Redesigning a nanobody against an Acinetobacter helix-turn-helix regulator

The target, a helix-turn-helix transcriptional regulator: MDIENNDSIGSRLGKERLRFGFTQLELAEKLDLDKQTVYRYENDKRMMKIDDLQKLLGLGFDVIFILSGKNSDSANHLTQRDKDWLALYKQTNVNQREALFTMAQSFASSFPSDIAD

The starting nanobody: DVQLVESGGGLVQPGGSLRLSCAASGREVRFDLSGWFRQAPGKEREFVVAIYDSGRILDAVSLEGRFTISRDNAKNTVYLQINSLRPEDTAVYYCASEDLDDDYYKGPGRGGFYWGQGTLVTVSS

Here is the predicted structure of the unmutated complex.
């Protein structure tokens, strides 16, 4: 029984709540529940109802992440640096993108790979 | 009258480390959850890491485990250790706490976070 660092439905609910910046009371109000029920959900002392999951989905919570631990949106796997590159990409035109891609390929091919460490 | 005061912010180089502190003062309050949020310039405040009274730790998925929370109950202080600092970590860091029994002081049915005033962390070469 490993409950100390258990990645659970309850802990993932808490992570999503905090990502939205809600207190347990605020989330309870949005789910039409009392605060003790949200506390019990997050501490794995009570199972969430399917109706609650539907409300969470409507609030924009990543219910797939809550249920499975896996992100439902591949964009959530992007680092801030990845997002910065995408922003730069969106500022370029087709010709600039082709030139940049060719340069990046040349750089990657010209230097020894450090993937093997 | 609970007050949270952050300290330990400052200018640091990329790759460095920093430890922030959040001291609680005023009436003695046992918080059910204590944690850290941050707000970068021009961005919305975002969750970083939190610790329940039980010791259970919740950390933001996107931050790759570089942020470690700990608590010293004797000093009524919560710490945030930030490692491998990057320029994108530049933000004002806010301590936040939640008390399940605090509805009375914030009005019936309200349980918003207690917030500190923030401490600025700047990561630049």
């Amino acid at each position: 029984m490993d409950i100390e660092n258990n990645d659970s439905i309850g802990s993932r609910l808490g992570k999503e709540r905090l990502r939205f910046g809600f207190t347990q009371l605020e989330l309870a109000e949005k789910l039409d529940l009392d605060k003790q029920t949200v506390y019990r959900y997050e501490n794995d002392k009570r199972m969430m109802k399917i109706d609650d999951l539907q409300k969470l989905l409507g609030l924009g919570f990543d219910v797939i992440f809550i249920l499975s631990g896996k992100n439902s949106d591949s964009a959530n796997h992007l680092t801030q640096r990845d997002k910065d590159w995408l922003a730069l990409y969106k500022q370029t035109n087709v010709n600039q993108r082709e030139a940049l891609f060719t340069m990046a390929q040349s750089f990657a091919s010209s230097f020894p790979s450090d993937i093997a460490d | 009258d609970v007050q949270l005061v952050e300290s330990g912010g400052g200018l640091v180089q990329p790759g460095g480390s920093l430890r922030l502190s959040c001291a609680a003062s005023g009436r003695e309050v046992r918080f059910d959850l204590s944690g850290w949020f941050r707000q970068a310039p021009g961005k919305e405040r975002e969750f970083v890491v939190a610790i329940y009274d039980s010791g259970r730790i919740l950390d933001a998925v996107s931050l790759e485990g570089r942020f470690t929370i700990s608590r010293d109950n004797a000093k009524n202080t919560v710490y945030l250790q930030i490692n491998s600092l990057r320029p994108e970590d530049t933000a004002v860091y806010y301590c936040a706490s939640e008390d399940l029994d605090d509805d009375y002081y914030k009005g019936p049915g309200r349980g918003g976070f207690y917030w500190g005033q923030g401490t600025l962390v700047t990561v630049s070469s």

The site is largely helical. Target L18 offers a hydrophobic surface to nanobody L33, F37, F47 and F113, while target R17, K35 and D44 form salt bridges with nanobody E98, D103 and R56. Nanobody Y52 hydrogen-bonds to target R17 and E42, and L100 rests on target Y39.

Nothing here is measured: all structures and outcomes are computer predictions. Each step changes the best design so far, called the parent. Changed residues always belong to the nanobody, and numbering runs sequentially along each chain, without an antibody scheme.

The first step makes S54F in the binding loop CDR2 and Y104W in CDR3. Neither old residue has a steady target contact. The variant is predicted to bind better than the parent, and both changes are kept. F54 lies against target Y39 and N43, while W104 finds no steady partner. Nanobody D32, D53 and D99 also engage target K35 or Y39, although Y52 lets go of target R17, and V61 of target F65. Burying the new phenyl ring plausibly helps, but its effect is not isolated.

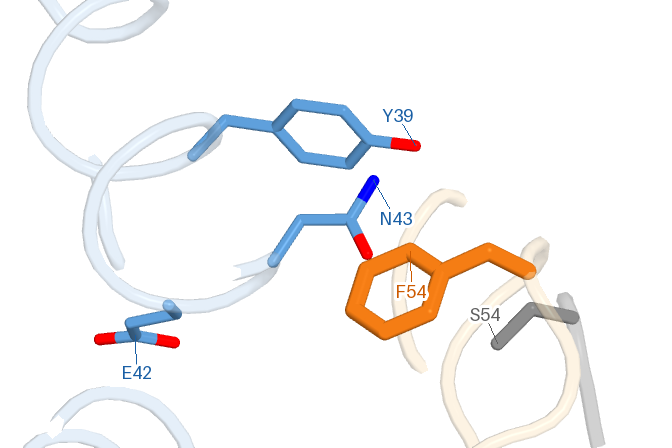
S54F near target Y39, E42 and N43, with the old side chain gray, the new one orange and target residues blue. In every panel, a dashed line is a polar contact in that particular model; only those that persist from model to model count as bonds in the text.

Next come I57T in CDR2 and D103Y in CDR3. I57 has no steady contact, and D103 now only grazes target L25 and K35. Predicted binding trails that of the parent by far, and the variant is dropped. No reliable complex emerges. Losing a negative charge near K35 could matter, but such light contacts explain little.

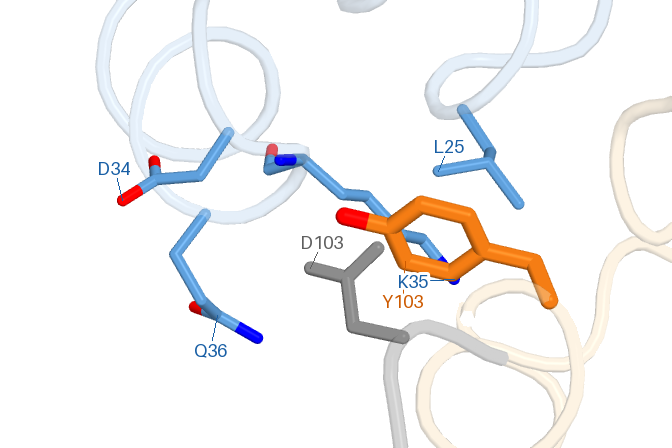
D103Y, overlaid on the parent's pose, near target L25, K35 and Q36.

D103Y is then paired with D32L in CDR1, where D32 forms a salt bridge with target K35 and touches Y39. This nanobody should bind far less avidly than the parent, which stays. Its placement is again uncertain. Removing both carboxylates near the lysine may be costly in this background.

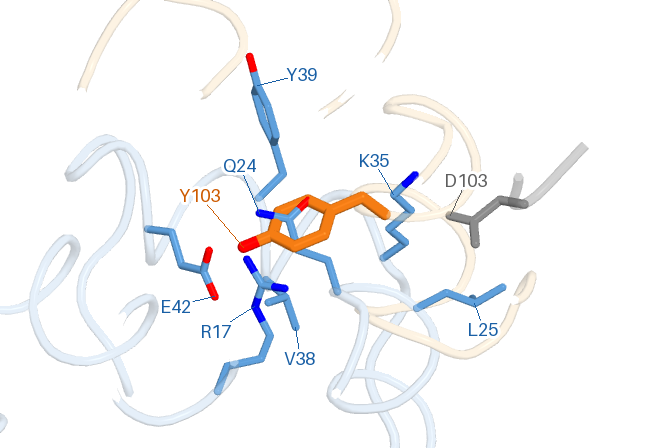
D103Y, overlaid on the parent's pose, near target Q24, K35 and Y39.

The following step combines D103Y with L33T in CDR1 and Y105G in CDR3. L33 touches target L18, D103 skims L25 and K35, and Y105 has no steady partner. Together they produce a predicted gain in binding, and all are carried forward. Y103 packs against target K35, while T33 and G105 make no steady contact. Glycine may let the loop accommodate the new ring. Whatever the cause, the effect of D103Y seems to depend on the accompanying changes.

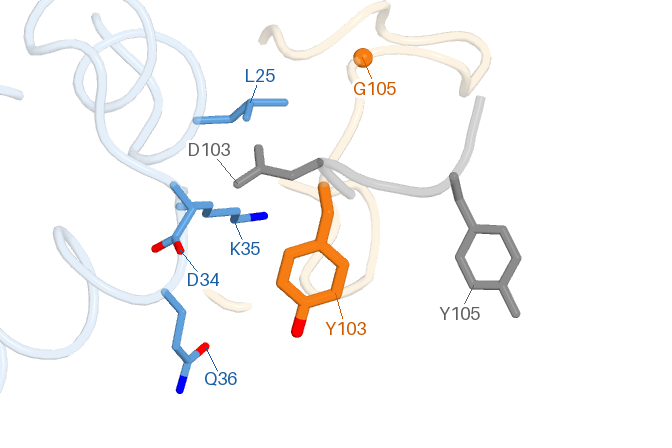
D103Y and Y105G near target L25, D34, K35 and Q36.

E98Q and Y103F both alter CDR3. E98 touches target T23 and hydrogen-bonds to the Q24 backbone, while Y103 leans on K35. Predicted engagement is greatly reduced, so the parent stands. The variant has no dependable docking position. Although both changes preserve shape, they remove a charge and a hydroxyl, either of which may be needed.

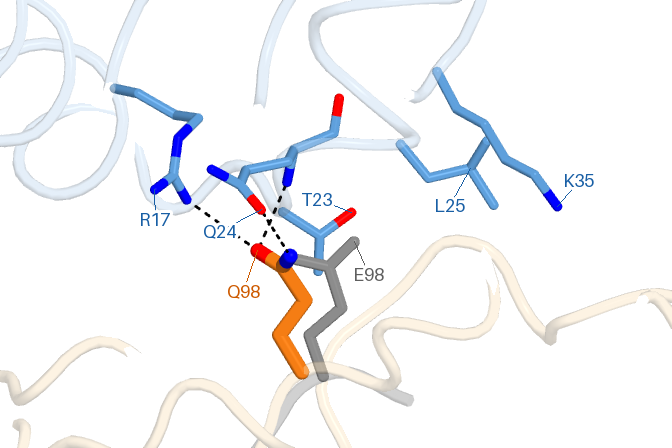
E98Q near target R17, T23 and Q24.

Y52I and F113I replace aromatic rings in CDR2 and CDR3. Y52 touches and hydrogen-bonds to target E42, and F113 covers L18, G21, F22 and T23. The prediction is far worse than for the parent, and neither change is kept. The complex cannot be placed with confidence. Isoleucine offers neither a hydroxyl nor a broad, flat face, so both patches may suffer.

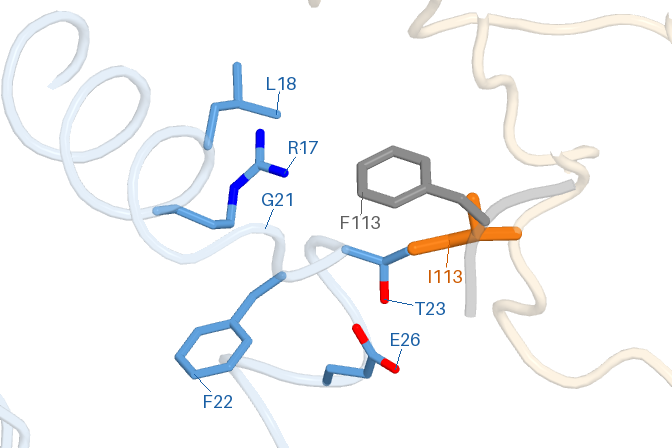
F113I, overlaid on the parent's pose, near target L18, G21, F22 and T23.

The next step makes D32S, F54T and R56K. In this parent D32 has no steady contact, and F54 lies on target Y39 and N43. R56 touches target S11, hydrogen-bonds to the E42 backbone and pairs with D44. Predicted binding falls behind that of the parent, which is retained. K56 reproduces arginine's contacts, S32 stays free and Y52 picks up target N43, but T54 scarcely reaches Y39 and N43. The smaller surface at 54 is the likeliest cause.

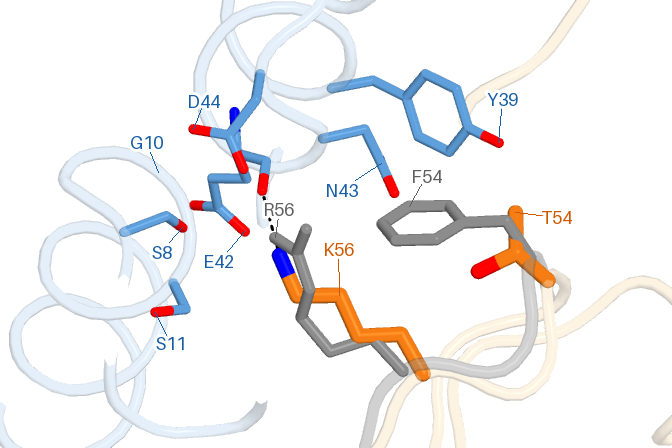
R56K and F54T near target S11, Y39, E42, N43 and D44.

Y52F removes the hydroxyl facing target E42, and Y103D restores aspartate where the ring meets target K35. The variant should bind much less avidly than the parent and is set aside. It docks differently, with F52 against target S11 and G14 and D103 without a steady partner. Losing either the hydrogen bond or the ring's packing could favor this shift.

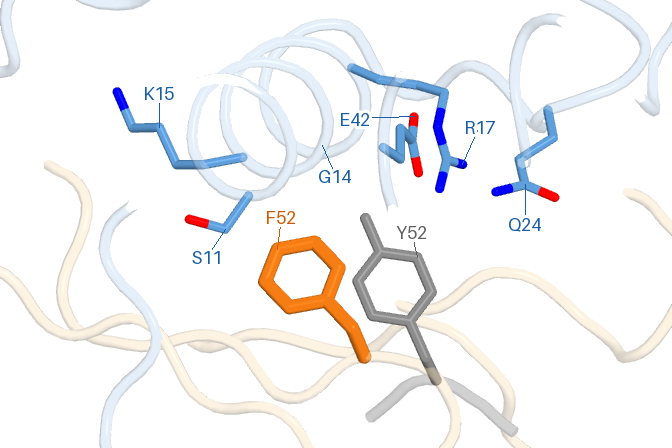
Y52F near target S11, G14, R17 and E42.

D32S returns alongside D53M in CDR2. D32 lacks a steady partner, whereas D53 touches and hydrogen-bonds to target Y39. The pair brings a large predicted loss in binding and is discarded. No convincing arrangement is found. Methionine is a poor substitute for a carboxylate that accepts a hydrogen bond, which makes D53M the stronger suspect.

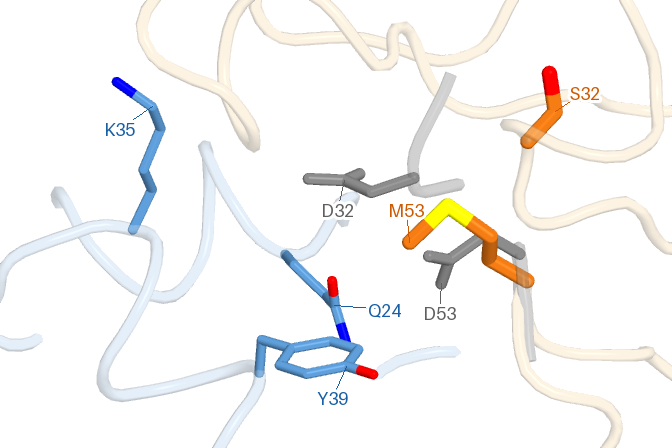
D53M and D32S near target Q24, K35 and Y39.

Y52F, F54V and R56Y all fall in CDR2. The old residues hold target E42, the Y39 and N43 surface, and S11, E42 and D44, respectively. Modelled engagement drops sharply, leaving the parent in place. The nanobody's position is unresolved. Giving up a hydroxyl, a ring and a positive charge together probably strips the loop of too much.

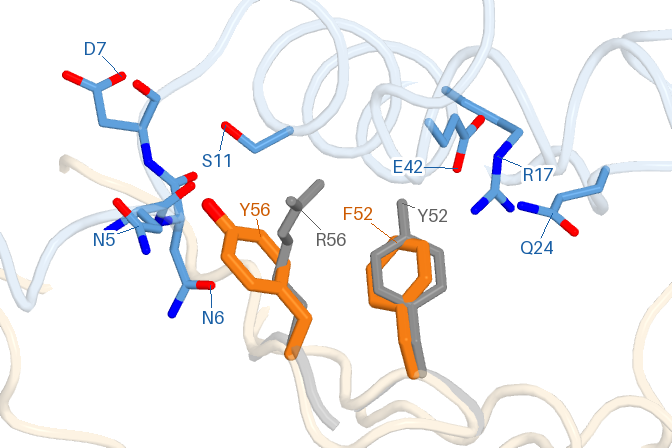
R56Y and Y52F, overlaid on the parent's pose, near target S11, R17 and E42.

Y52G deletes the side chain bonded to target E42, while L100I alters a CDR3 residue that only brushes target K35. The variant is predicted to be worse than the parent and is not kept. G52 has no steady contact, and D53 and F54 lose their packing on target Y39, F54 also leaving N43. The I100 backbone bonds to target K35, and L58 reaches target L18. Y52 may therefore support its neighbors, although docking remains possible without it.

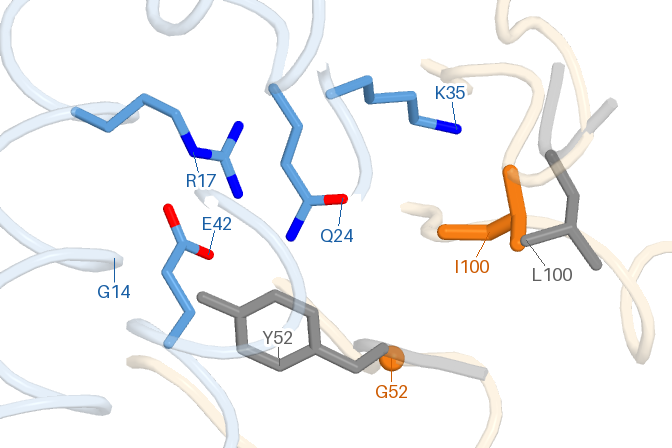
Y52G and L100I near target R17, K35 and E42.

The next changes are D32E and G111L. D32 has no steady contact, and G111, in CDR3, hydrogen-bonds to target T23 through its backbone. Predicted binding trails that of the parent, which remains. Yet E32 reaches target Q24 and Y39, and L111 keeps the backbone bond while touching L25, E26 and E29. The added contacts do not explain the loss, though leucine may strain the loop or sit poorly beside glutamates.

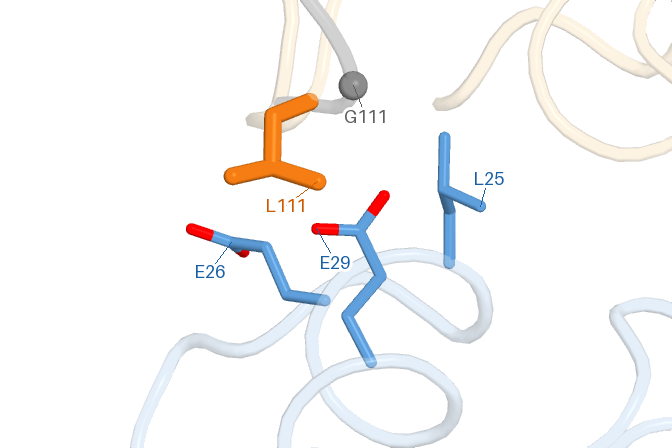
G111L near target L25, E26 and E29.

D59F in CDR2 accompanies G112V in CDR3. D59 lightly touches target K15, and G112 grazes T23 and E26. This design should bind far less avidly than the parent and is rejected. The new residues make the same faint contacts, and D53 stops packing on target Y39. So small a difference leaves the large loss unexplained; lost charge near K15 and lost backbone freedom are both possibilities.

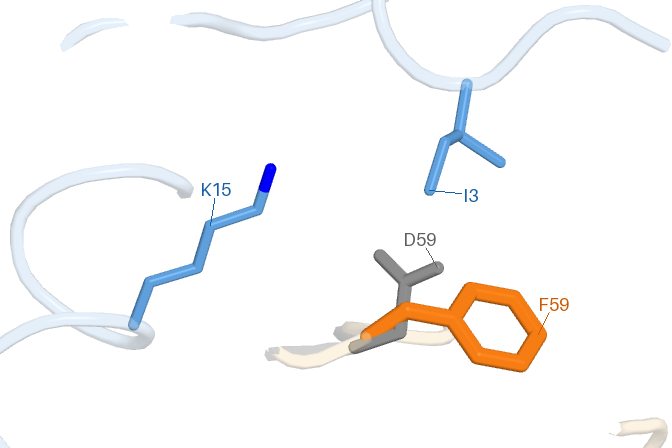
D59F near target I3 and K15.

Y52N and E98G shorten the residue bonded to target E42 and the one holding target T23 and Q24. They produce a steep predicted loss in binding, and the parent is unchanged. No trustworthy complex results. Asparagine is probably too short to stand in for tyrosine, and glycine leaves nothing to replace the carboxylate.

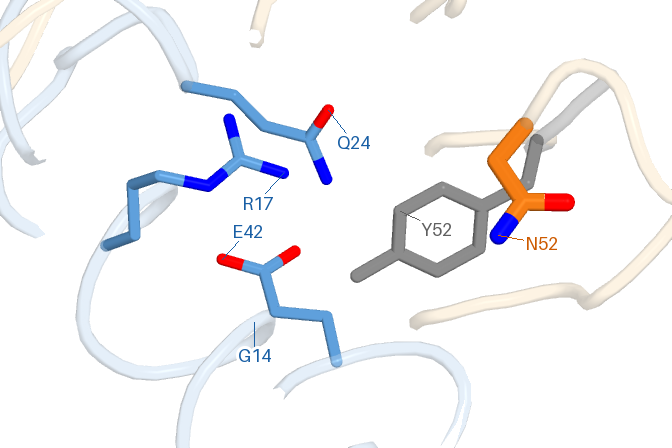
Y52N, overlaid on the parent's pose, near target R17, Q24 and E42.

D32L and I57T are now tried together. D32 has no steady contact, and I57 just grazes target N6. Predicted engagement improves, and the variant becomes the parent. Neither new side chain holds the target, but the backbones of G105 and G107 in CDR3 now hydrogen-bond to target K35. The benefit seems indirect, perhaps through loop positioning. Each change fared badly earlier alongside D103Y, in a different parent, so background appears to matter.

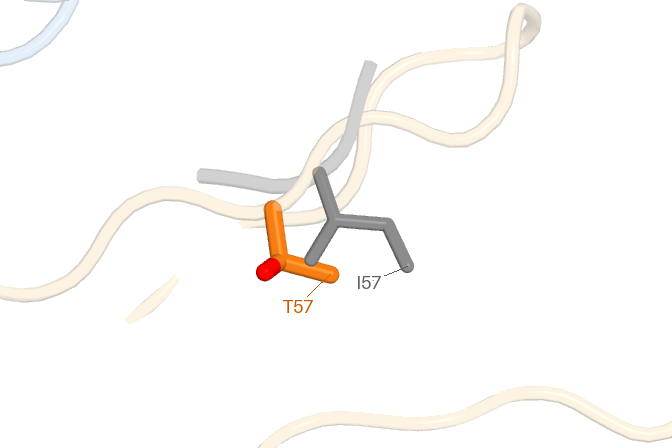
I57T, with no target residue close enough to be drawn.

F54N, G111N and F113E introduce polar side chains. F54 covers target Y39 and N43, G111 now only skims T23 and E26, and F113 spans L18 and G21 through T23. The predicted result is far worse than the parent, which is retained. The variant finds no well-defined placement. Both rings are lost, and glutamate would be expensive to bury against L18.

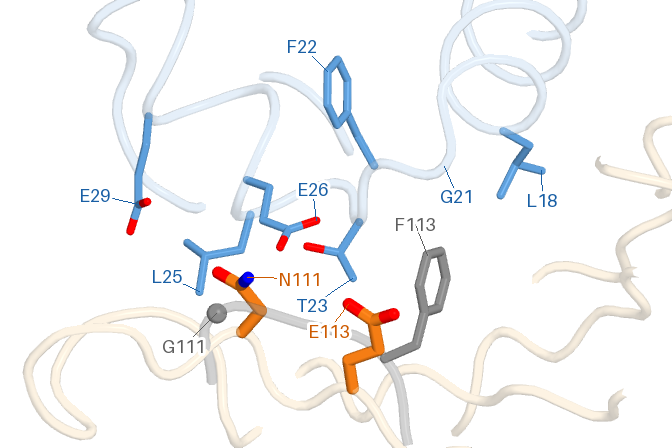
F113E and G111N, overlaid on the parent's pose, near target L18, F22, T23 and E26.

E98M and G107T follow. In this parent E98 forms a salt bridge with target R17 besides holding T23 and Q24, and the G107 backbone bonds to target K35. Predicted binding falls far short of the parent's, and both changes are dropped. Docking is uncertain. Methionine cannot pair with arginine, and branched threonine may distort the loop beside K35.

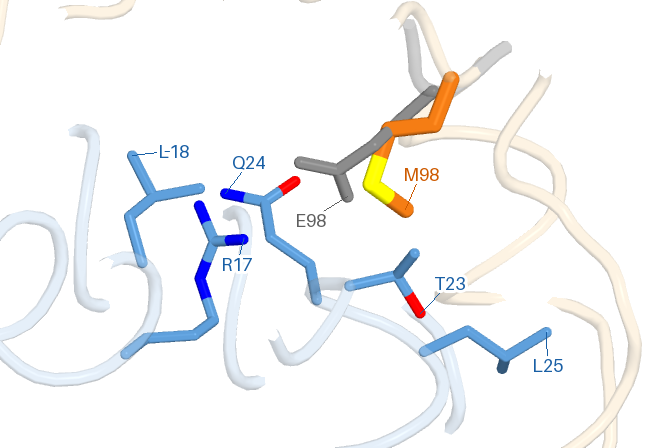
E98M, overlaid on the parent's pose, near target R17, T23 and Q24.

E98R reverses the charge facing target R17, and Y103F accompanies it. Y103 now nestles among target Q24, L25, Q36 and Y39, with a hydrogen bond to Q24 and a backbone one to Q36. The variant should bind far less avidly than the parent and is not adopted. No credible complex forms. Repulsion from R17 is a likely cause, perhaps compounded by the missing hydroxyl.

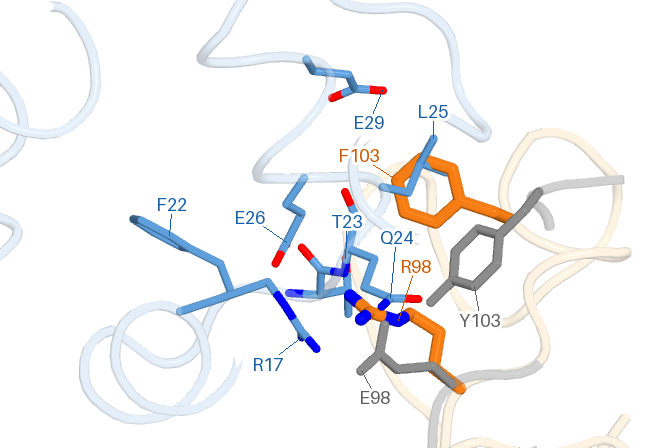
Y103F and E98R, overlaid on the parent's pose, near target R17, Q24 and L25.

The best design overall carries D32L, L33T, S54F, I57T, D103Y, Y104W and Y105G. It is predicted to bind far better than the starting nanobody, with a confidently modelled interface.

Its sequence: DVQLVESGGGLVQPGGSLRLSCAASGREVRFLTSGWFRQAPGKEREFVVAIYDFGRTLDAVSLEGRFTISRDNAKNTVYLQINSLRPEDTAVYYCASEDLDDYWGKGPGRGGFYWGQGTLVTVSS

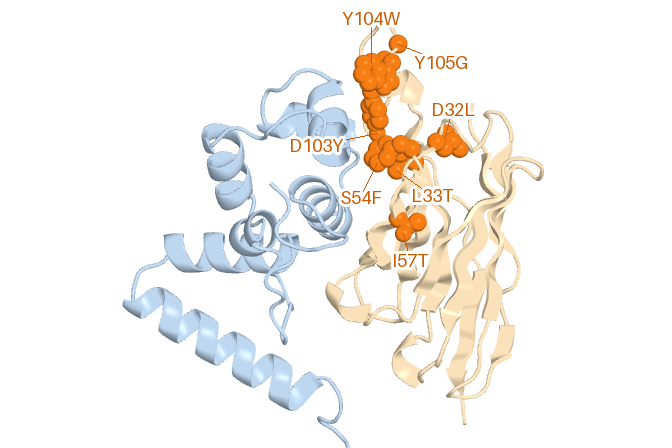
The final complex, with the target pale blue, the nanobody pale orange and side chains that differ from the start as orange spheres.

For this target, the predictions favor aromatic surfaces supported by well-placed polar partners. Nanobody F113 covers target L18 and G21 through T23, with framework F47 also on L18. Target Y39 is surrounded by F54, L100, Y103 and W104, and hydrogen-bonds to D53. Tyrosine suits position 52, facing target E42, and position 103, facing target Q24 in the final model.

The favored charges are glutamate at 98 for target R17, a basic residue at 56 for target D44, and aspartate at 59 for target K15. Target K35 is held by the backbones of glycines 105 and 107. Nanobody L58, against target S11, G14 and K15, and V61, against target F65, add hydrophobic contact.

The predictions discourage neutralizing or reversing E98, replacing Y52 or D53, shrinking the rings at 54 and 113, and adding bulk at glycines 107, 111 and 112. Because every step combines changes, these preferences are inferences, and each is best tested again whenever the neighboring loops change.